# Side-chain replacements in a minibinder for a YCII-related protein

The target was a YCII-related domain-containing protein from Actinomycetaceae.

Target sequence: MKVLVEYLYDESKSAQMDEVRPKHRAHLQSLFEKDIVVASGPLEGSGAPGAVLLLNAASEGEALELLAEDPFFVGGFVAKRTARTWNPVIGIFA

Starting binder sequence: SEEARQREIARLERLIAKHQRLLAEVSGELDAAENAGNPDPEKIEYLRRRVVRIVRALAEERAELAAA

Every structure described here, and every gain, loss or tie in binding, was a computational estimate rather than a measurement.

## Design 1: E3->P

The binder's E3, near the beginning of its first helix, had no lasting contact with the target. Given E3->P, the model expected greatly diminished binding, and the starting design remained the running best.

The variant could not be placed reliably on the target. Proline can disturb a helix, but the contacts did not explain so large an effect.

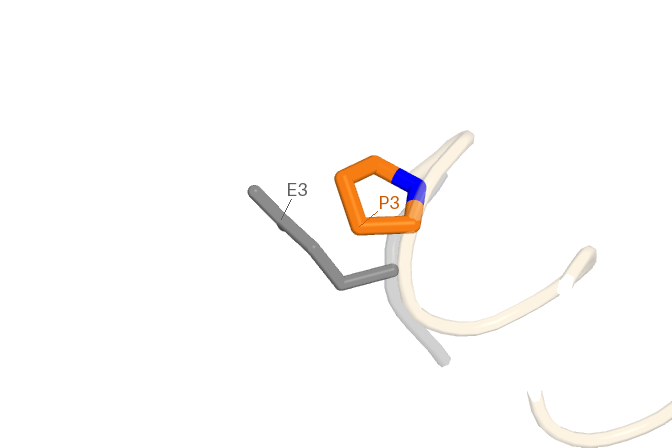
E3->P overlaid on the earlier pose, with no target residue near enough to draw; close-ups show old side chains in gray, new ones in orange and target residues in blue. In every panel, a dashed line is a polar contact in that particular model; a bond that most other predictions lack is treated as absent in the text.

## Design 2: E42->L

E42, in the binder's second helix, rested against the target's I92. Swapped into the running best, E42->L did not appreciably alter predicted binding and was set aside.

The leucine only grazed I92, which may be why pairing two hydrophobic side chains brought no benefit.

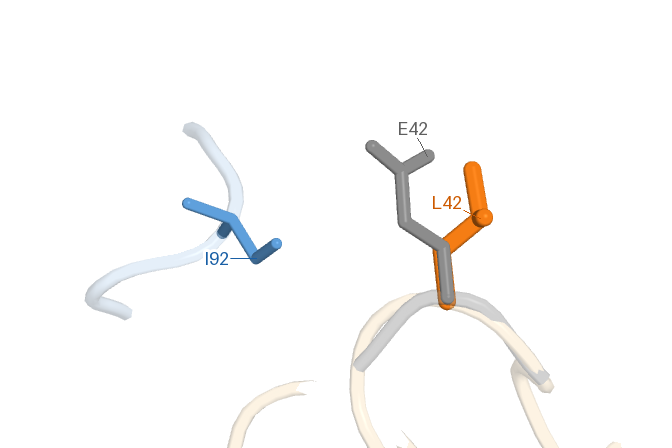
E42->L beside the target's I92.

## Design 3: K18->D + E42->A + I54->T

The binder's K18, in the first helix, hydrogen-bonded to the backbone of the target's N56, formed a salt bridge with its E62 and lay against its L66. E42 touched the target's I92, and I54, in the second helix, touched its D35. When these replacements were introduced, the modelled complex was far weaker, so none was kept.

No trustworthy pose emerged. Aspartate at 18 would face E62 with a like charge, a plausible cause, though the smaller side chains at 42 and 54 may have contributed.

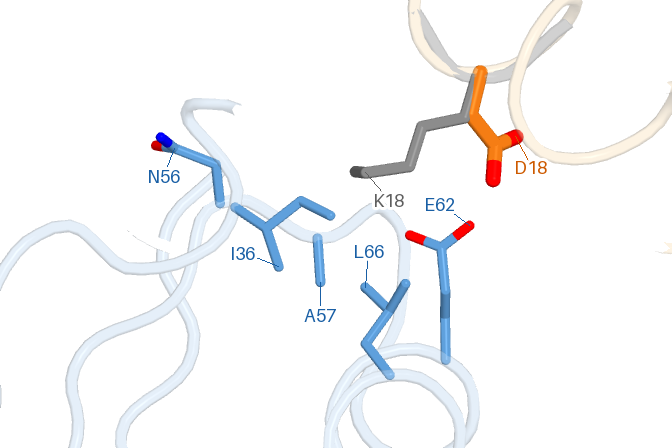
K18->D overlaid on the earlier pose, with the target's I36, N56, A57, E62 and L66.

## Design 4: L22->M + E42->L + A68->L

The binder's L22, in the first helix, leaned on the target's D35, and E42 on its I92. A68, the binder's last residue, had no stable contact. This variant was predicted to be better able to bind the target and became the running best.

M22 still met D35, L42 brushed I92, and L68 stayed clear of the target. Flexible methionine may have fitted better against D35, but these contacts offered no clear explanation. E42->L had been neutral alone, and neither of the others was isolated.

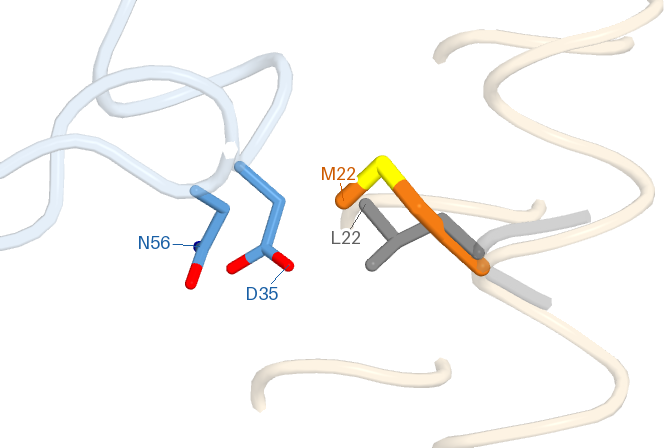
L22->M with the target's D35 and N56.

## Design 5: K43->Q + Y46->K + R50->Y

All three positions lay along the binder's second helix. K43 hydrogen-bonded to the backbone of the target's A94, and Y46 lay across its I92 and F93. R50 pressed against the target's D35 in a salt bridge, close to its likewise positive K2. With these replacements made, the binder was expected to bind much worse, and they were dropped.

The model could not settle on a pose. Losing both an aromatic ring on a hydrophobic patch and the charge facing D35 could account for that, although the effects could not be separated.

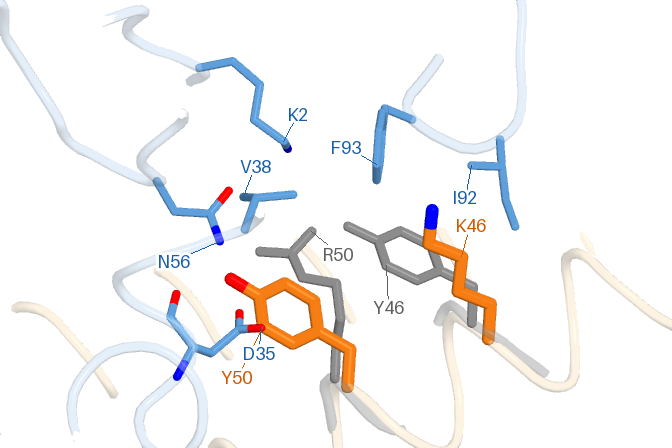
R50->Y and Y46->K overlaid on the earlier pose, with the target's K2, D35, V38, N56, I92 and F93.

## Design 6: L15->F + R50->S + R53->Y

The binder's L15, in the first helix, skimmed the target's I36 and L66. R53, in the second, lay against the target's F32 and E33, and in the running best it joined R50 in salt-bridging to D35. With these replacements in place, the binder fell far below the running best in predicted binding and was discarded.

Its position on the target was uncertain. Both arginines serving D35 were gone, which probably mattered, and the bulkier F15 may have added strain.

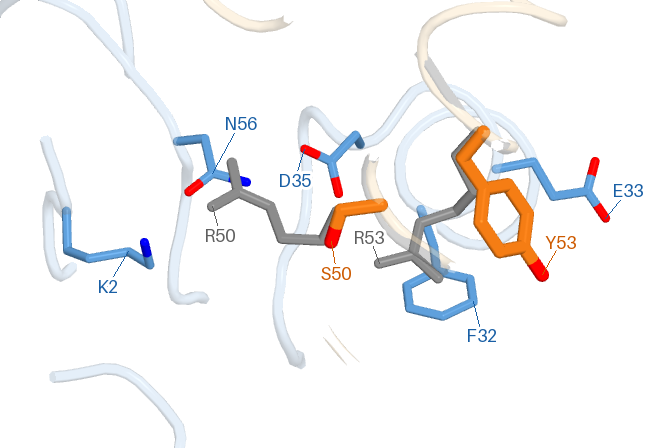
R53->Y and R50->S overlaid on the earlier pose, with the target's K2, F32, E33, D35 and N56.

## Design 7: D40->N

D40 sat in the loop between the binder's helices, with no persistent target contact. Given D40->N, the model expected improved binding, and this became the running best.

N40 did not engage the target either, so the contacts left the gain unexplained. Removing a negative charge might have suited the acidic target or changed the loop's behaviour.

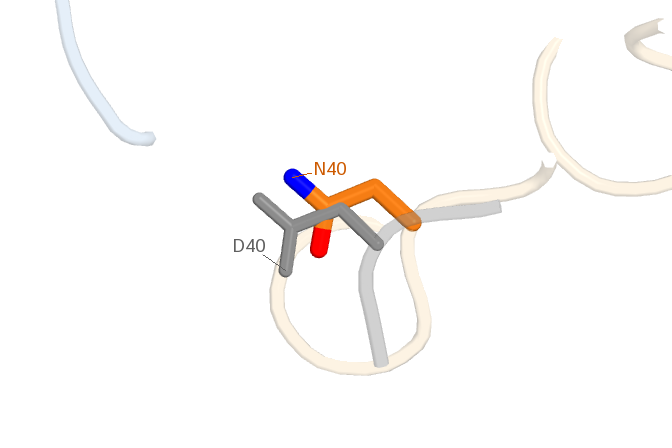
D40->N, with no target residue near enough to draw.

## Design 8: R50->H

The binder's R50 paired with the target's D35 while sitting near its K2. Swapped into the running best, R50->H severely impaired predicted binding and was not retained.

There was no dependable pose. Histidine is shorter than arginine and mostly uncharged at neutral pH, so it likely could not sustain the salt bridge. As a lone replacement, it suggested that arginine here was worth much more than any repulsion from K2 cost.

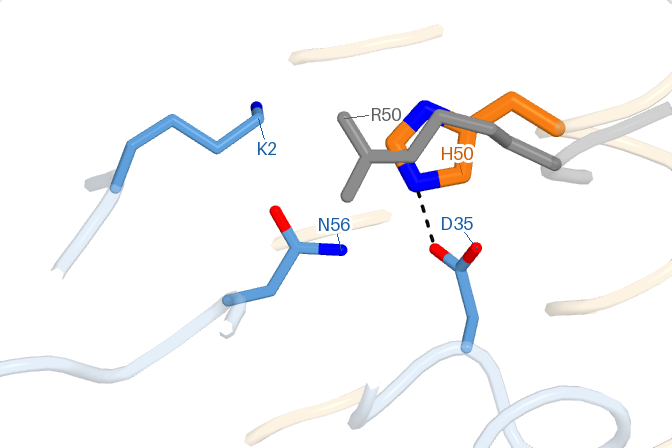
R50->H with the target's K2, D35 and N56.

## Design 9: H19->E + Y46->W + R53->K

The binder's H19, in the first helix, hydrogen-bonded to the backbone of the target's K34. Y46 covered the target's I92 and F93, and R53 met its F32, E33 and D35. When these replacements were introduced, the computed complex was much weaker, leaving the running best unchanged.

W46 kept the hydrophobic contacts, but E19 lost the hydrogen bond and only brushed the target's K34 and I36. K53 retained F32 while losing E33 and the salt bridge to D35. The missing polar interactions were the likeliest cause, and positive charge alone seemed insufficient to reproduce arginine's contacts at 53.

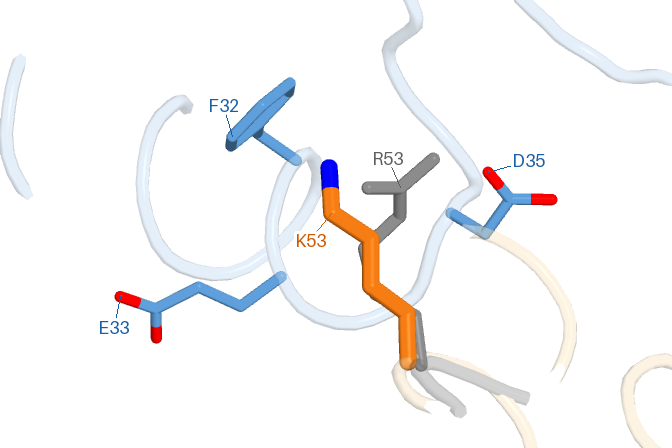
R53->K with the target's F32, E33 and D35.

## Design 10: Y46->T + R50->V + A57->Y

The binder's Y46 rested on the target's I92 and F93, and R50 paired with its D35. The binder's A57, further along the second helix, sat against the target's K34. This variant was predicted to be far less able to bind and was left behind.

No reliable arrangement was found. Short, branched threonine and valine probably could not reach the old partners and are poor helix formers, while tyrosine may have crowded K34.

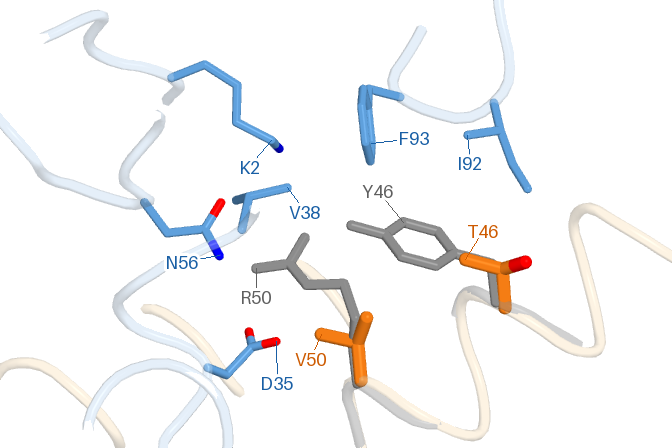
R50->V and Y46->T overlaid on the earlier pose, with the target's K2, D35, V38, N56, I92 and F93.

## Design 11: M22->R + L42->V + A57->W

The binder's M22 lay against the target's D35, L42 lightly touched its I92, and the binder's A57 met the target's K34. With these replacements made, the binder was expected to bind far worse, and the running best stood.

The pose could not be trusted. Tryptophan may have been too large for alanine's space, or arginine may have crowded the surroundings of D35; neither was tested alone.

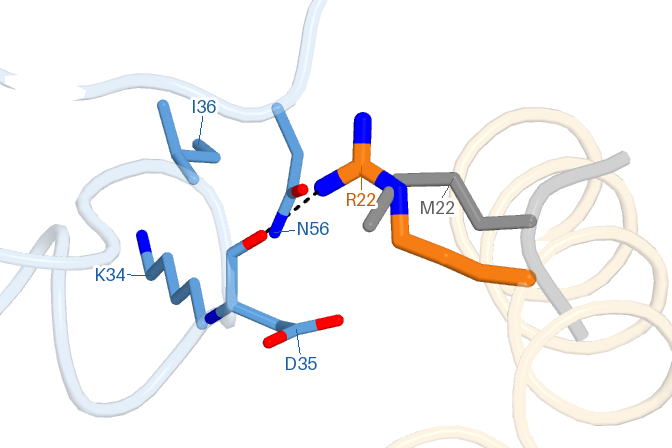
M22->R with the target's K34, D35, I36 and N56.

## Design 12: L15->I + K18->Q + Y46->M

The binder's L15 grazed the target's I36 and L66, K18 engaged its N56, E62 and L66, and Y46 covered its I92 and F93. With these replacements in place, the binder underperformed the running best in the predictions and was not adopted.

I15 and M46 touched the same partners as their predecessors. Q18 hydrogen-bonded to E62 but gave up the salt bridge, the N56 backbone bond and the L66 contact. The binder's R21 picked up a salt bridge with E62, perhaps partly compensating. The losses at 18 were a reasonable suspect, though methionine may also have been a poorer fit than tyrosine.

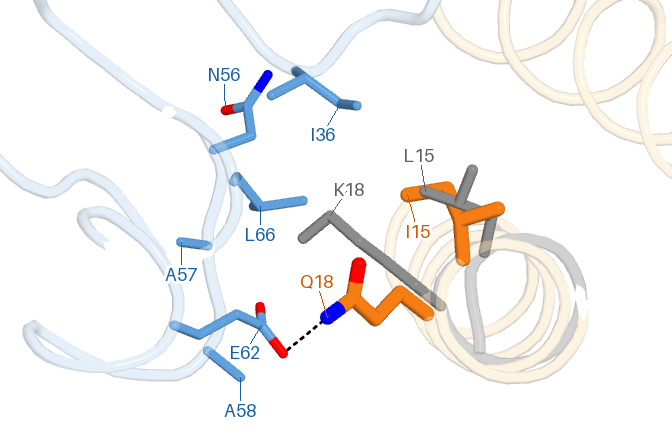
K18->Q and L15->I with the target's I36, N56, A57, A58, E62 and L66.

## Design 13: M22->R + D31->R + N40->D

The binder's M22 touched the target's D35, while D31, in the first helix, and N40, in the loop, had no lasting contacts. Given these replacements, the model expected sharply diminished binding, and they were not carried forward.

R22 formed a salt bridge with D35 and a hydrogen bond to its backbone, while R31 and D40 stayed out of the interface. However, the binder shifted: its K18 lost the bond to the target's N56, and its R53 lost the bridge to D35. The new arginine may have competed with an established partner. N40->D also undid an earlier gain, so R22 could not take all the blame.

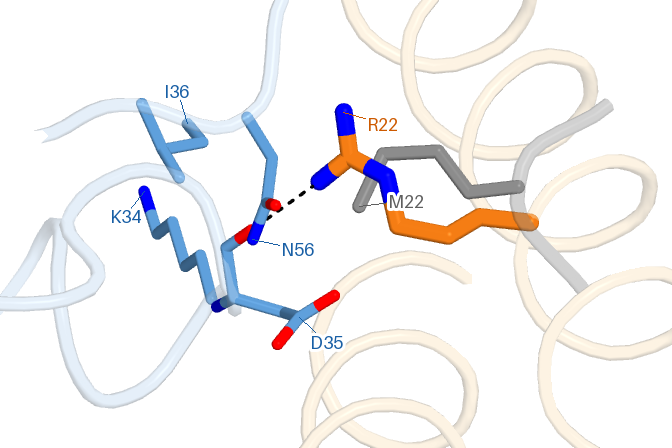
M22->R with the target's K34, D35, I36 and N56.

## Design 14: I54->Y

The binder's I54 sat against the target's D35. Swapped into the running best, I54->Y greatly impaired predicted binding and was dropped.

The model found no convincing placement. With the binder's M22, R50 and R53 also gathered around D35, there was probably little room for a tyrosine ring.

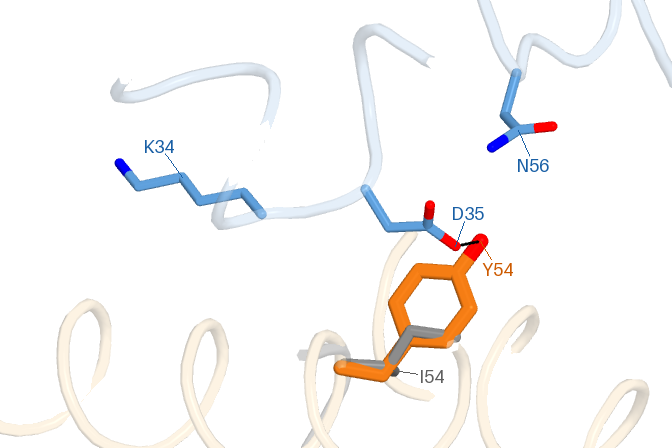
I54->Y with the target's K34, D35 and N56.

## Design 15: R14->N + K43->Y + R50->Q

The binder's R14, in the first helix, had no regular target partner. K43 bonded to the backbone of the target's A94, and R50 paired with its D35. When these replacements were introduced, the modelled complex was far weaker, and none was kept.

The pose was again uncertain. Glutamine can hydrogen-bond but cannot form a salt bridge, which fitted the other results at 50. Losing K43 may have added to the cost.

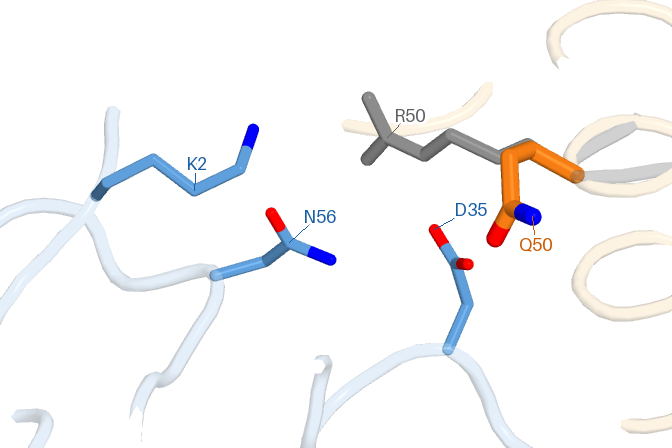
R50->Q overlaid on the earlier pose, with the target's K2, D35 and N56.

## Design 16: P41->Q

P41 began the binder's second helix and had no sustained target contact. The P41->Q variant was predicted to be about as able to bind as the running best, which stayed in place.

Q41 also remained outside the interface, and proline's rigidity was apparently dispensable here.

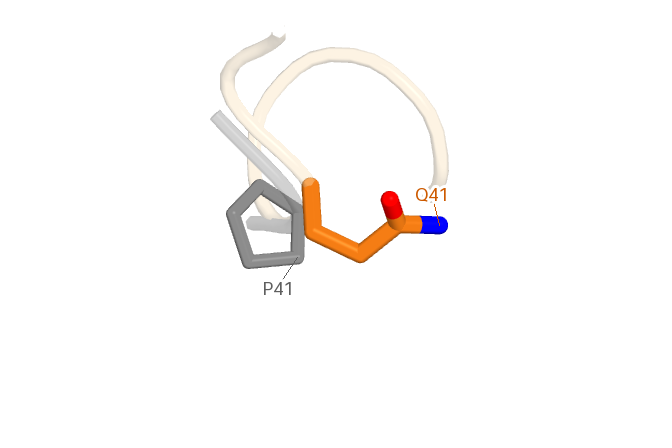
P41->Q, with no target residue near enough to draw.

## Design 17: E64->Q

E64, near the end of the binder's second helix, did not engage the target. With E64->Q made, the binder was expected to bind about equally well, and the replacement was not taken up.

Q64 gained no partner. Removing a negative charge thus did not seem to help everywhere, despite the result at 40.

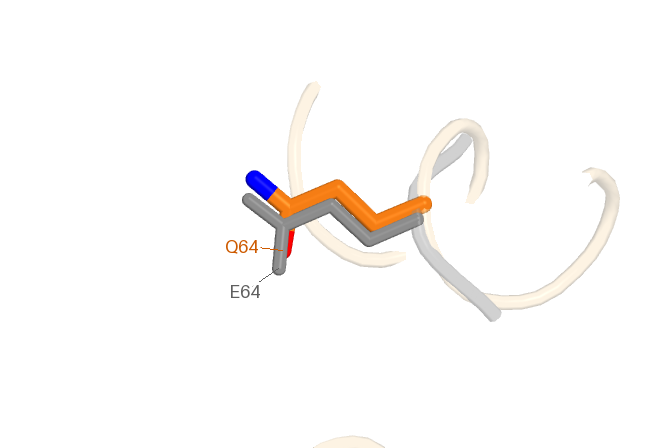
E64->Q, with no target residue near enough to draw.

## Design 18: L15->S + Y46->K + A57->S

The binder's L15 skimmed the target's I36 and L66, Y46 lay on its I92 and F93, and the binder's A57 touched the target's K34. With these replacements in place, the binder trailed the running best by a wide predicted margin and was discarded.

No credible pose was obtained. Each replacement made a contact position more polar. Lysine on the I92 and F93 patch looked especially unsuitable, though its effect was not isolated.

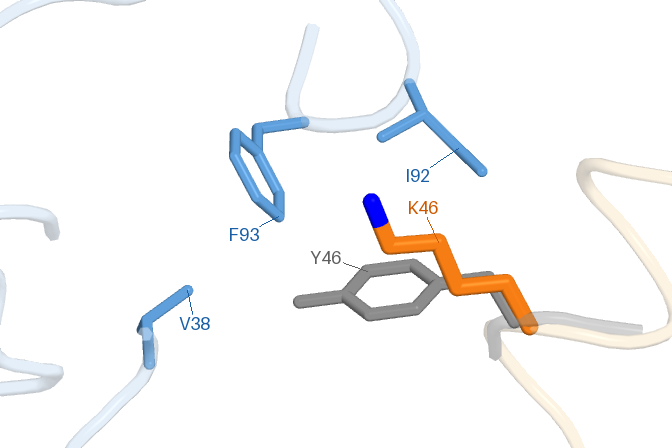
Y46->K overlaid on the earlier pose, with the target's V38, I92 and F93.

## Design 19: R49->G

R49, in the binder's second helix, had no consistent target contact. Given R49->G, the model expected essentially unaltered binding, and the running best was retained.

G49 made no contact either. Although glycine tends to loosen helices, it was tolerated right beside the sensitive R50, suggesting that where an arginine pointed mattered more than its mere presence.

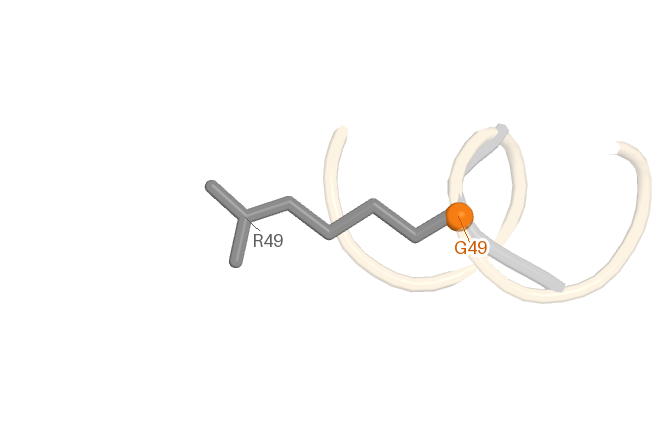
R49->G, with no target residue near enough to draw.

## The overall best and what the target wants

Design 7 was the overall best, carrying L22->M + D40->N + E42->L + A68->L. It had a confidently modelled interface and was predicted to bind far better than the starting design.

Final binder sequence: SEEARQREIARLERLIAKHQRMLAEVSGELDAAENAGNPNPLKIEYLRRRVVRIVRALAEERAELAAL

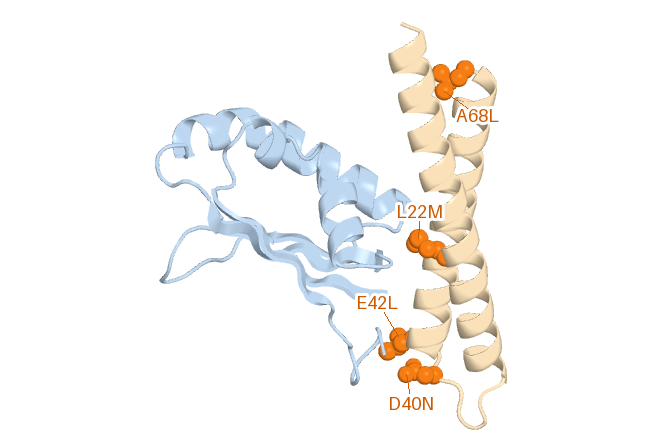
The whole final complex, with the target in pale blue, the binder in pale orange and side chains that differ from the start as orange spheres.

The predictions favored an interface built around the target's D35. They preferred arginines at binder positions 50 and 53 to form salt bridges with it, and nonaromatic hydrophobic side chains, M22 and I54, beside it. The evidence was most direct for R50 and I54, where single replacements caused large predicted losses.

Around that center, the favored binder kept K18 to reach the target's N56 backbone, E62 and L66, H19 to bond to the target's K34 backbone, and a small alanine at 57 against that same lysine. It offered Y46 to the hydrophobic I92 and F93, and K43 to the backbone of the target's A94. These preferences were less certain because they came from combined replacements. Outside the interface, asparagine was preferred over aspartate at binder position 40, while 41, 49 and 64 tolerated the replacements tried.

The predictions argued against removing the binder's positive charge at 50 or 18, putting large rings at 54 or 57, placing short or charged side chains at 46, and introducing proline at 3. They also discouraged crowding another arginine toward D35 from position 22, where new bonds came with the loss of existing ones.